# An antibody Fv against a DUF6075 family protein: reading the interface

Target, a DUF6075 family protein from Halalkalibacter alkalisediminis (possibly one domain of it): MFLSYEHEKAFFSIREEAAGKYKNNKEYMSVAFLMAGNEELKQKMKPYFDMDEGFFKSALMFEKEDFSTSLQVMAKLAVHLFNNNETVDPLDLIGYLDEDNFELALQVIKFRKYGLDQGYTAKDGNMMIR

Starting Fv, heavy and light variable domains: VH: QVQLVQSGAEVKKPGSSVKVSCKASGGDEEISVYSWVRQAPGQGLEWMGSIVFFFDNANYAQKFQGRVTITADESTSTAYMELSSLRSEDTAVYYCARRTLNTQQHWGQGTLVTVSS VL: DIQMTQSPSSVSASVGDRVTITCRASQGISFRLNWYQQKPGKAPKLLIYAASKLQSGVPSRFSGSGSGTDFTLTISSLQPEDFATYYCQQRNDGKTFGQGTKVEIK

The two are predicted to dock like this:
């Protein structure tokens, strides 16, 4: 479920920028889902994430970017869901994330499992997770 | 400012191969994508393929799959395009183009490859 | 395989005229379309990306519009230096070009 109408609008805006083969790819769209829900995370990850040629330069991202502890957990979650090149301990999600980022993390995990075909529609900002 | 300099014109026999180089200068160490586009005399533009620097990840147009190889040497900031099994219809100007993730785009001067028997 | 069809194939216009070039995709490509200008003997130059975004250094008389399958490049007031061939290119699946539109100054 999108966290808000603003999250959903941002997600579909990012999705529209993607080449066709990535628009329904749950690995790429999970990264887009996270970026849409956290503007600082988006600003730090977007320079390394390309949906025209299809790549995520996550190693360079961690080398060049200065993440707070909580944003680093979120960035590792993005990479984990993308290609499993990072790992995320569930206790790190619980211990380091505020309520908004924790909910975003839970929802992207559900999104990675189900994709766009189930339960992810905005109907007035009160979406239900199925 | 980034400048792309391509290798010089070549005359080739049918059935041979050609390798065109594209050297970048004046740029920085940004992530970049190099594309190869050709243009036969009096004809339109035709995309051949691309490579992302530092990933050794090349994408090819289906028409050229199996005949074209695009490579990169990041230590010299040079991209290469090799086309094998040349035919007369491969006579064209071959362009390289470089884009960065911030959408800046630069083109080389073009390399004429003439295939004649 | 996405086919791009430009029209017209050529246009002859006077300085100051409004010139419109269209590009049609064989299937939906969202906003993933570029416009290029090519002068004789020169490499192409990117004018417009993402259907409507003006590349840095391109005069504001150039504009792009459209989404899905139908796209338009407009030159609001044609200048002598705008004599060139114009190409669209889709980037949704592959990177195919249209066949080109030649703009000639009367």
């Amino acid at each position: 479920m999108f966290l808000s109408y603003e999250h959903e609008k941002a997600f579909f805006s990012i999705r529209e920028e993607a080449a066709g083969k990535y628009k329904n790819n749950k690995e790429y769209m999970s990264v887009a889902f996270l970026m849409a829900g956290n503007e600082e995370l988006k600003q730090k990850m977007k320079p390394y994430f390309d949906m025209d040629e299809g790549f995520f330069k996550s190693a360079l991202m961690f080398e060049k970017e200065d993440f707070s502890t909580s944003l680093q957990v979120m960035a590792k979650l993005a990479v984990h869901l993308f290609n499993n090149n990072e790992t995320v301990d569930p206790l790190d999600l619980i211990g380091y994330l505020d309520e908004d980022n924790f909910e975003l993390a839970l929802q992207v995990i559900k999104f990675r499992k189900y994709g766009l075909d189930q339960g992810y529609t905005a109907k007035d900002g009160n979406m239900m997770i199925r | 400012q980034v400048q792309l300099v391509q290798s010089g014109a070549e005359v080739k026999k049918p059935g041979s191969s050609v390798k065109v180089s594209c050297k970048a200068s004046g740029g920085d160490e940004e992530i970049s994508v190099y594309s190869w586009v050709r243009q036969a005399p009096g004809q339109g533009l035709e995309w051949m393929g691309s490579i992302v620097f530092f990933f050794d990840n090349a994408n090819y147009a289906q028409k050229f799959q199996g005949r074209v190889t695009i490579t990169a040497d990041e230590s010299t900031s040079t991209a290469y395009m090799e086309l094998s099994s040349l035919r007369s219809e491969d006579t064209a100007v071959y362009y390289c183009a470089r884009r960065t993730l911030n959408t800046q785009q630069h083109w080389g001067q073009g390399t004429l490859v003439t295939v004649s028997s | 395989d996405i086919q791009m069809t430009q029209s017209p194939s050529s246009v002859s216009a006077s300085v100051g005229d409004r010139v419109t070039i269209t590009c049609r995709a064989s299937q939906g490509i969202s906003f993933r379309l570029n416009w290029y200008q090519q002068k004789p003997g020169k490499a192409p130059k990117l004018l417009i990306y993402a259907a409507s975004k003006l590349q840095s250094g391109v005069p504001s008389r150039f504009s792009g519009s459209g989404s899905g399958t139908d796209f338009t490049l407009t030159i609001s007031s044609l200048q002598p230096e705008d004599f060139a061939t114009y190409y669209c290119q889709q980037r949704n699946d592959g990177k195919t070009f249209g066949q080109g539109t030649k703009v000639e100054i009367k």

Numbering runs sequentially along each chain, rather than following an antibody scheme. The site centres on an acidic target loop containing D50, D52 and E53. On one side are target F55, on a strand, and nearby K57 and L60, which face the heavy chain. On the other is the partly helical stretch from target E16 to K23, which faces the light chain.

All structures and binding effects here come from computation, not from measurement. Each variant is built on the current lead and compared with it, beginning with the starting Fv.

## The light-chain arginines

The first variant is light R91I. This CDR-L3 arginine forms salt bridges with target D52 and E53. Judged against the current lead, the variant's predicted hold is far looser. No reliable bound structure emerges, so there are no new contacts to inspect. The likely problem is that isoleucine offers those carboxylates neither a countercharge nor a hydrogen bond.

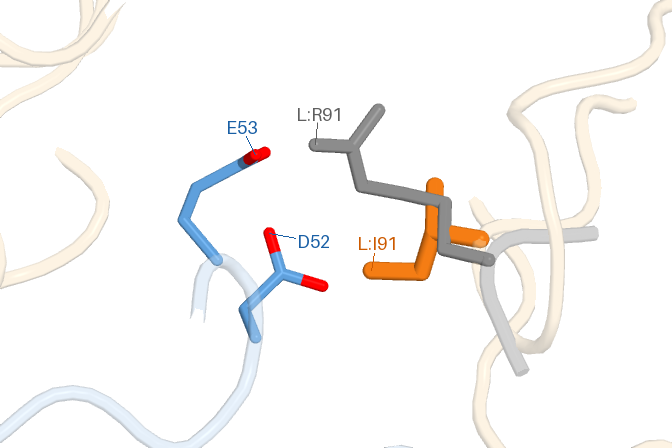
Light R91I beside target D52 and E53, with the old side chain in gray, the new one in orange and target residues in blue. Each close-up shows one of several predicted models, with close polar atoms joined by dashes; the text goes by what most predictions agree on, which may be fewer bonds.

Next is light R32D, in CDR-L1. The arginine hydrogen-bonds to the target E17 backbone, rests against A18, A19 and D52, and pairs with the charge of D52. The calculations indicate that the mutation disfavors complex formation. Again the model cannot place the binder with confidence. A carboxylate near target D52 and E17 would plausibly be repelled, but a charge reversal cannot tell you whether the arginine itself is needed.

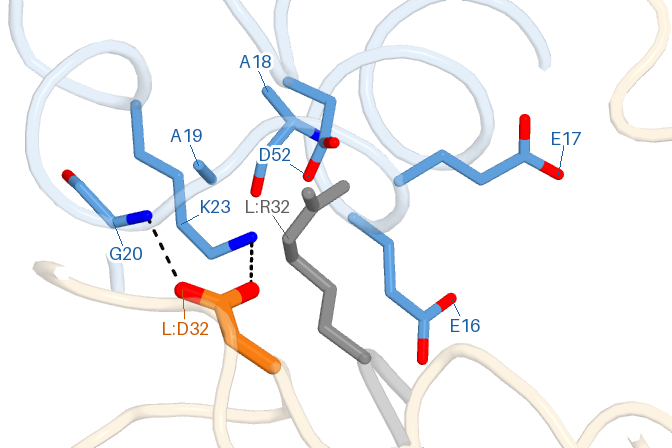
Light R32D with target E16 to G20, K23 and D52.

## The CDR-H2 tip and the light-chain rim

Heavy F55D replaces a phenylalanine that lies against target F55 and K57. The verdict is a binder likely to be much tighter, and it becomes the current lead. The aspartate itself only grazes those residues, but contacts appear nearby: heavy E30 with target L60, heavy I31 with target Y48, and a hydrogen bond from the heavy F53 backbone to target K57. Perhaps losing the ring lets the loops settle better, while the negative charge suits the lysine.

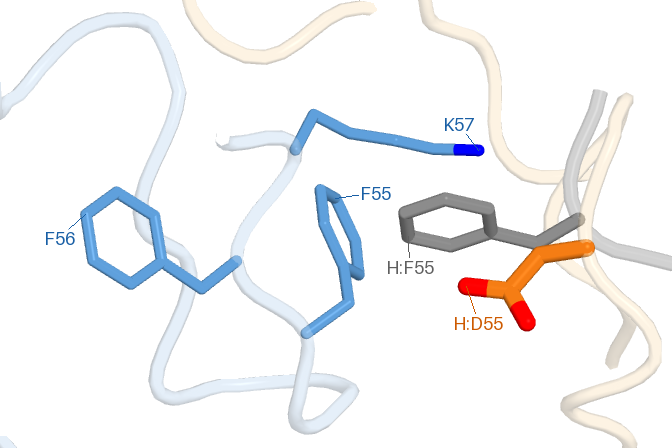
Heavy F55D next to target F55, F56 and K57.

The next variant combines heavy F54G, light F31K and light N92Y. Beforehand, heavy F54 hydrogen-bonds through its backbone to target K57, light F31 leans on target E16, and light N92 hydrogen-bonds to the target G20 backbone. Carrying these mutations, the Fv is predicted to be a stronger binder, so all of them go forward.

Heavy G54 and light K31 make only marginal contact, and heavy E30 leaves target L60. Light Y92 keeps the backbone-to-backbone bond with G20 and adds packing against G20 and K23. A flat ring suits the exposed backbone of a glycine, but this variant alone cannot assign the credit.

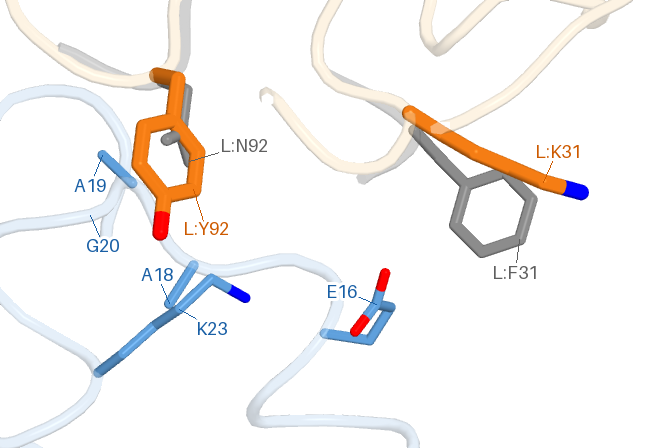
Light N92Y and light F31K with target E16, A18, A19, G20 and K23.

## Polar contacts at target E53 and E16

Now take heavy S50R, F53D and R99K together. Heavy S50 hydrogen-bonds to target E53, heavy F53 uses its backbone to bond to target K57, and heavy R99, in CDR-H3, forms salt bridges with target D50 and D52. The modelled grip loosens, and the current lead stays.

Heavy R50 gains a salt bridge to E53, while heavy D53 and K99 keep their predecessors' polar contacts. However, heavy N59 loses its hydrogen bond to E53, and heavy I31 and L101 lose contact with target Y48 and P47, respectively. The bulky new arginine may disturb its neighbours, though any of the mutations could be responsible.

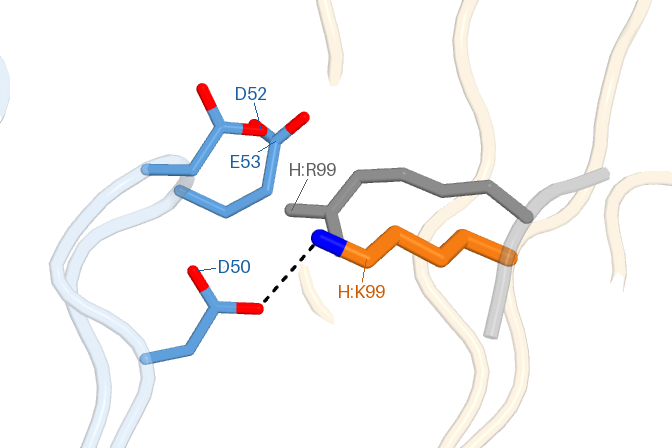
Heavy R99K with target D50, D52 and E53.

Light S30R changes a CDR-L1 serine that hydrogen-bonds to target E16. With the current lead as the baseline, it lowers predicted affinity. The arginine forms a salt bridge with E16, but also comes close to target R15 and K23. Repulsion from those neighbours probably outweighs the new pair, so check the whole neighbourhood before adding a charge.

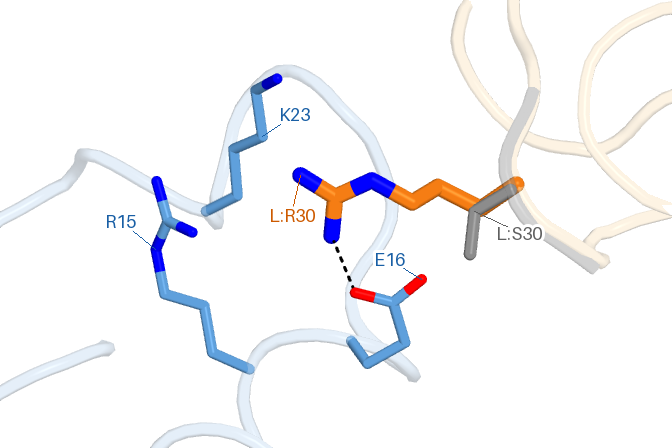
Light S30R among target R15, E16 and K23.

Heavy S50D alters the serine that hydrogen-bonds to target E53, this time alone. The variant's computed hold is looser. The aspartate puts a negative charge beside E53, and new contacts elsewhere, including a salt bridge from heavy E30 to target K64, do not compensate. Taken with the arginine variant, this suggests that a small, neutral hydrogen-bond donor suits the position.

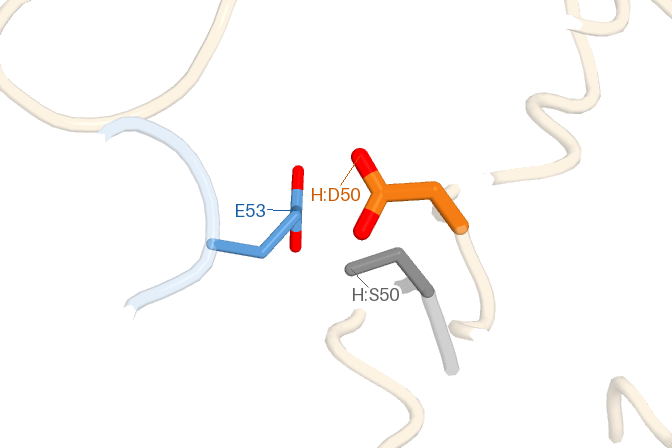
Heavy S50D beside target E53.

## Side chains facing target K57 and G20

Heavy D55F restores the original phenylalanine in place of an aspartate that only brushes target K57. The calculations indicate that this disfavors the complex. The ring again lies against target F55 and K57, so more contact does not guarantee a better design. Aspartate comes out ahead in both backgrounds, plausibly because it complements the lysine.

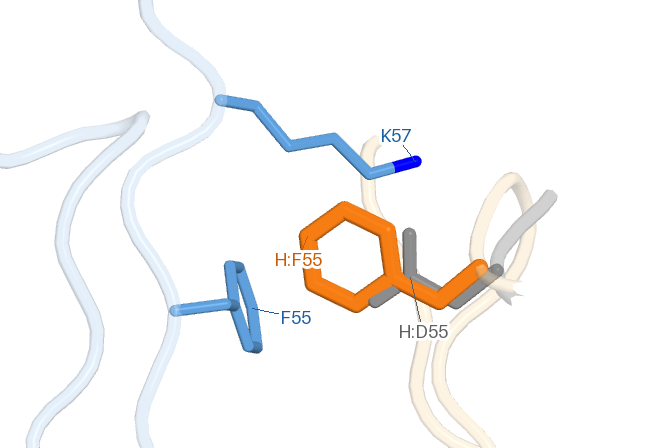
Heavy D55F next to target F55 and K57.

Light Y92G removes the ring that covers target G20 and K23, at a position whose backbone also bonds to G20. The result is a binder likely to be looser than the current lead. The backbone bond survives, but the packing disappears, as does the contact between heavy V33 and target F55. The tyrosine side chain seems to contribute in its own right, although glycine's flexibility could also carry a cost.

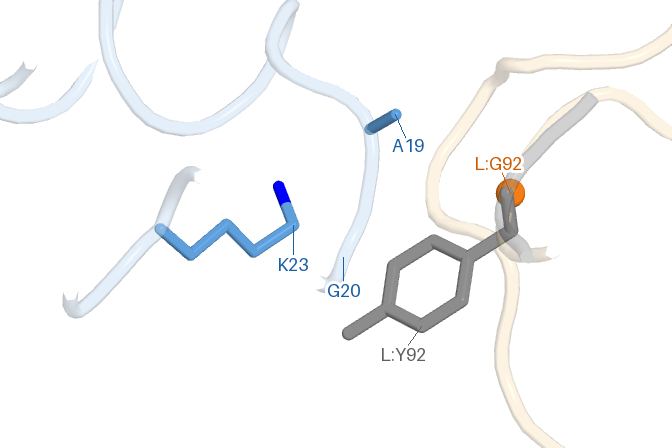
Light Y92G with target A19, G20 and K23.

Another variant combines heavy D55P, light R32I and light Y92Q. In the current lead, heavy D55 is at the fringe of target K57, light R32 reaches target E17 to A19 and D52, and light Y92 covers target G20 and K23. With these mutations, the Fv is predicted to be a much weaker binder.

Heavy P55 touches K57 but has no charge to offer. Light I32 contacts only E17, and light Q92 bonds to G20 without reaching K23. Losing the aspartate and the ring fits the earlier results, but the effects cannot be separated.

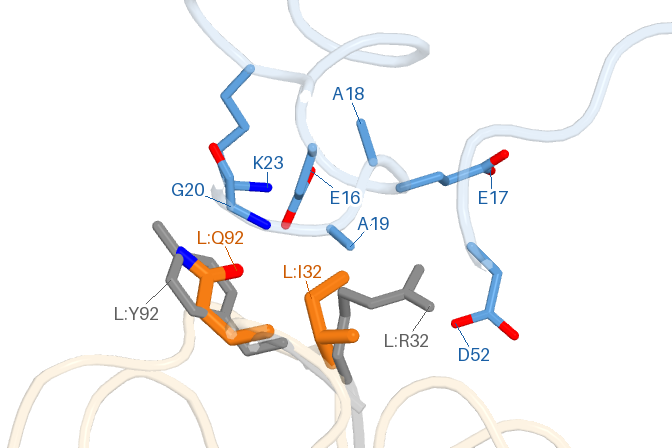
Light Y92Q and light R32I with target E16 to G20, K23 and D52.

## Packing on either side of the acidic loop

Heavy V33Q changes a CDR-H1 valine that sits against target E53 and F55. The modelled grip loosens sharply. Glutamine keeps the E53 contact but loses F55, and heavy I31 and L101 lose touch with target K57 and P47, respectively. A longer, polar side chain probably fits poorly where a compact hydrophobe meets the target's ring.

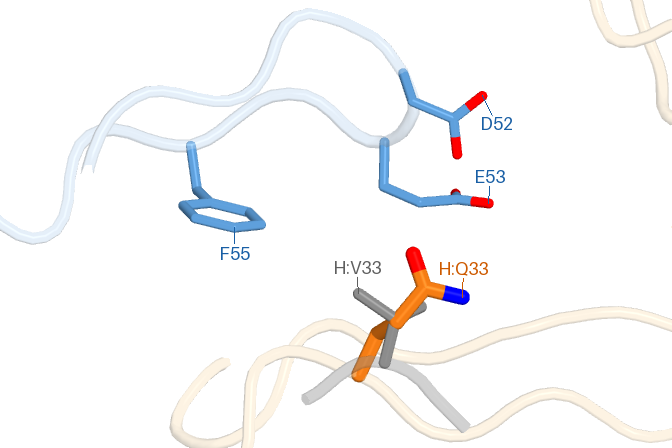
Heavy V33Q with target D52, E53 and F55.

Light Y92I puts an aliphatic side chain in place of the ring over target G20 and K23. Predicted affinity falls far below that of the current lead. Isoleucine keeps the backbone bond and contacts A19 and G20, but misses K23, as glycine and glutamine do. Hydrophobicity alone seems insufficient. Branching close to the backbone may explain why it fares worse than glycine, though the contacts do not establish that.

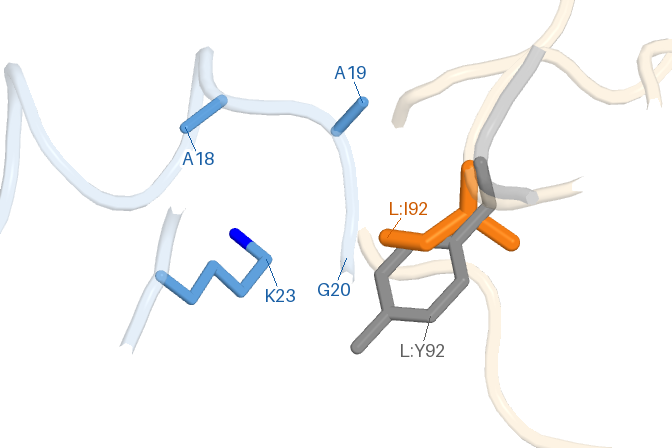
Light Y92I with target A18, A19, G20 and K23.

Light R32A trims the arginine that bonds to the target E17 backbone, contacts A18 and A19, and forms a salt bridge with D52. The variant's predicted hold is firmer, and it becomes the current lead.

Alanine makes little contact itself, but its neighbours rearrange. Light K31 gains a backbone-to-backbone bond with target E16, and light S30 now rests against E16 and hydrogen-bonds to target K23 instead. Light K95 loses its salt bridge to target E53, and heavy F53 its bond to target K57. My inference is that a small, neutral residue lets CDR-L1 sit closer, without the repulsion expected from aspartate.

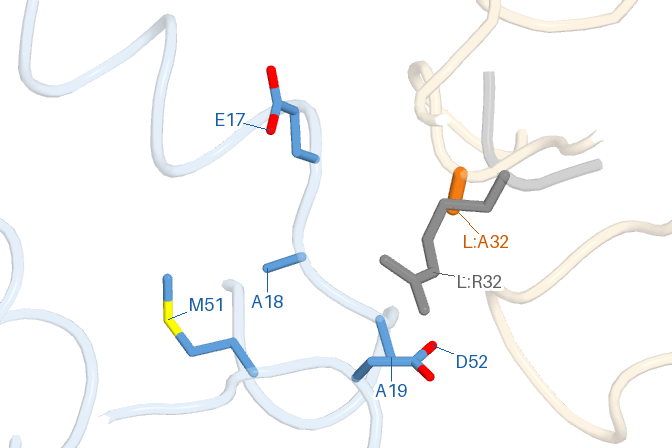
Light R32A with target E17, A18, A19, M51 and D52.

## CDR-H2 and CDR-H3

Heavy F53L changes a residue that now only skims target K57. The calculations indicate that it is about neutral toward complex formation, and it is not kept. Leucine makes just as little contact, which fits a position whose earlier bond came from the backbone.

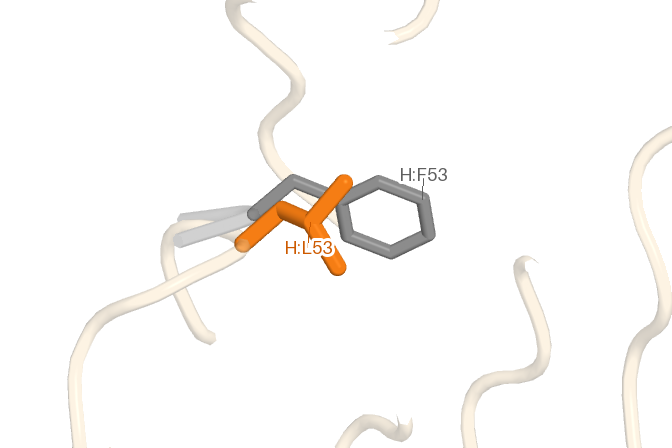
Heavy F53L, with no target residue close enough to be drawn.

Heavy L101K replaces a CDR-H3 leucine that lies against target P47, Y48, F49, D50 and F55. The binder is likely on par with the current lead, which stays. Lysine finds no persistent target contact, while heavy F53 regains its backbone bond to target K57. The contacts do not really explain why losing so much packing costs so little.

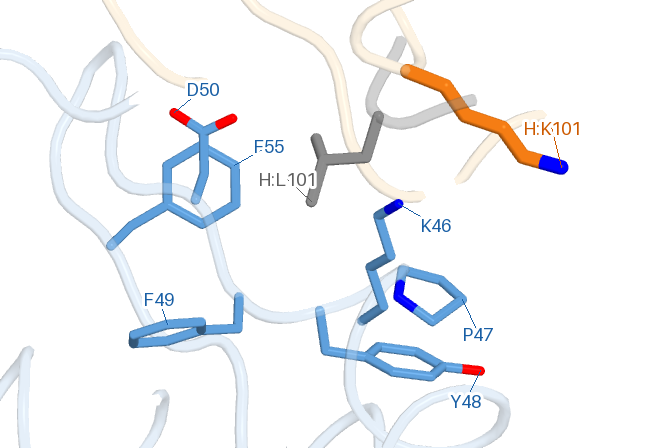
Heavy L101K with target K46 to D50 and F55.

## The complete interface

The best design overall carries heavy F54G and F55D with light F31K, R32A and N92Y. It is predicted to bind far better than the starting Fv. Its interface is modelled with confidence, and includes salt bridges from heavy D55 to target K57 and from light K53 to target E17.

Final sequence: VH: QVQLVQSGAEVKKPGSSVKVSCKASGGDEEISVYSWVRQAPGQGLEWMGSIVFGDDNANYAQKFQGRVTITADESTSTAYMELSSLRSEDTAVYYCARRTLNTQQHWGQGTLVTVSS VL: DIQMTQSPSSVSASVGDRVTITCRASQGISKALNWYQQKPGKAPKLLIYAASKLQSGVPSRFSGSGSGTDFTLTISSLQPEDFATYYCQQRYDGKTFGQGTKVEIK

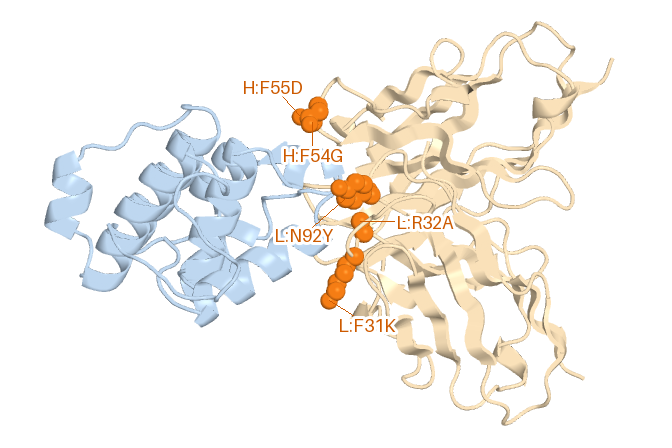
The whole final complex, with the target in pale blue, the binder in pale orange and side chains that differ from the start as orange spheres.

## What this target wants

The predictions favor positive charge facing the acidic target loop. Light R91, paired with target D52 and E53, has the clearest support, while heavy R99 and light K95 also form salt bridges there but are not tested alone. Beside target E53, they favor a small, neutral donor such as heavy S50.

Target F55 appears to want a compact hydrophobe at heavy 33, with heavy I31 and V52 completing the patch. Near target K57, aspartate is preferred to phenylalanine at heavy 55. Along target E16 to K23, the predictions favor tyrosine at light 92, alanine at light 32 and serine at light 30. Heavy 53 and 101 tolerate the substitutions tried.

By the same predictions, avoid acids at light 32 and heavy 50, arginine at light 30, glutamine at heavy 33, and giving up either the charge at light 91 or the ring at light 92.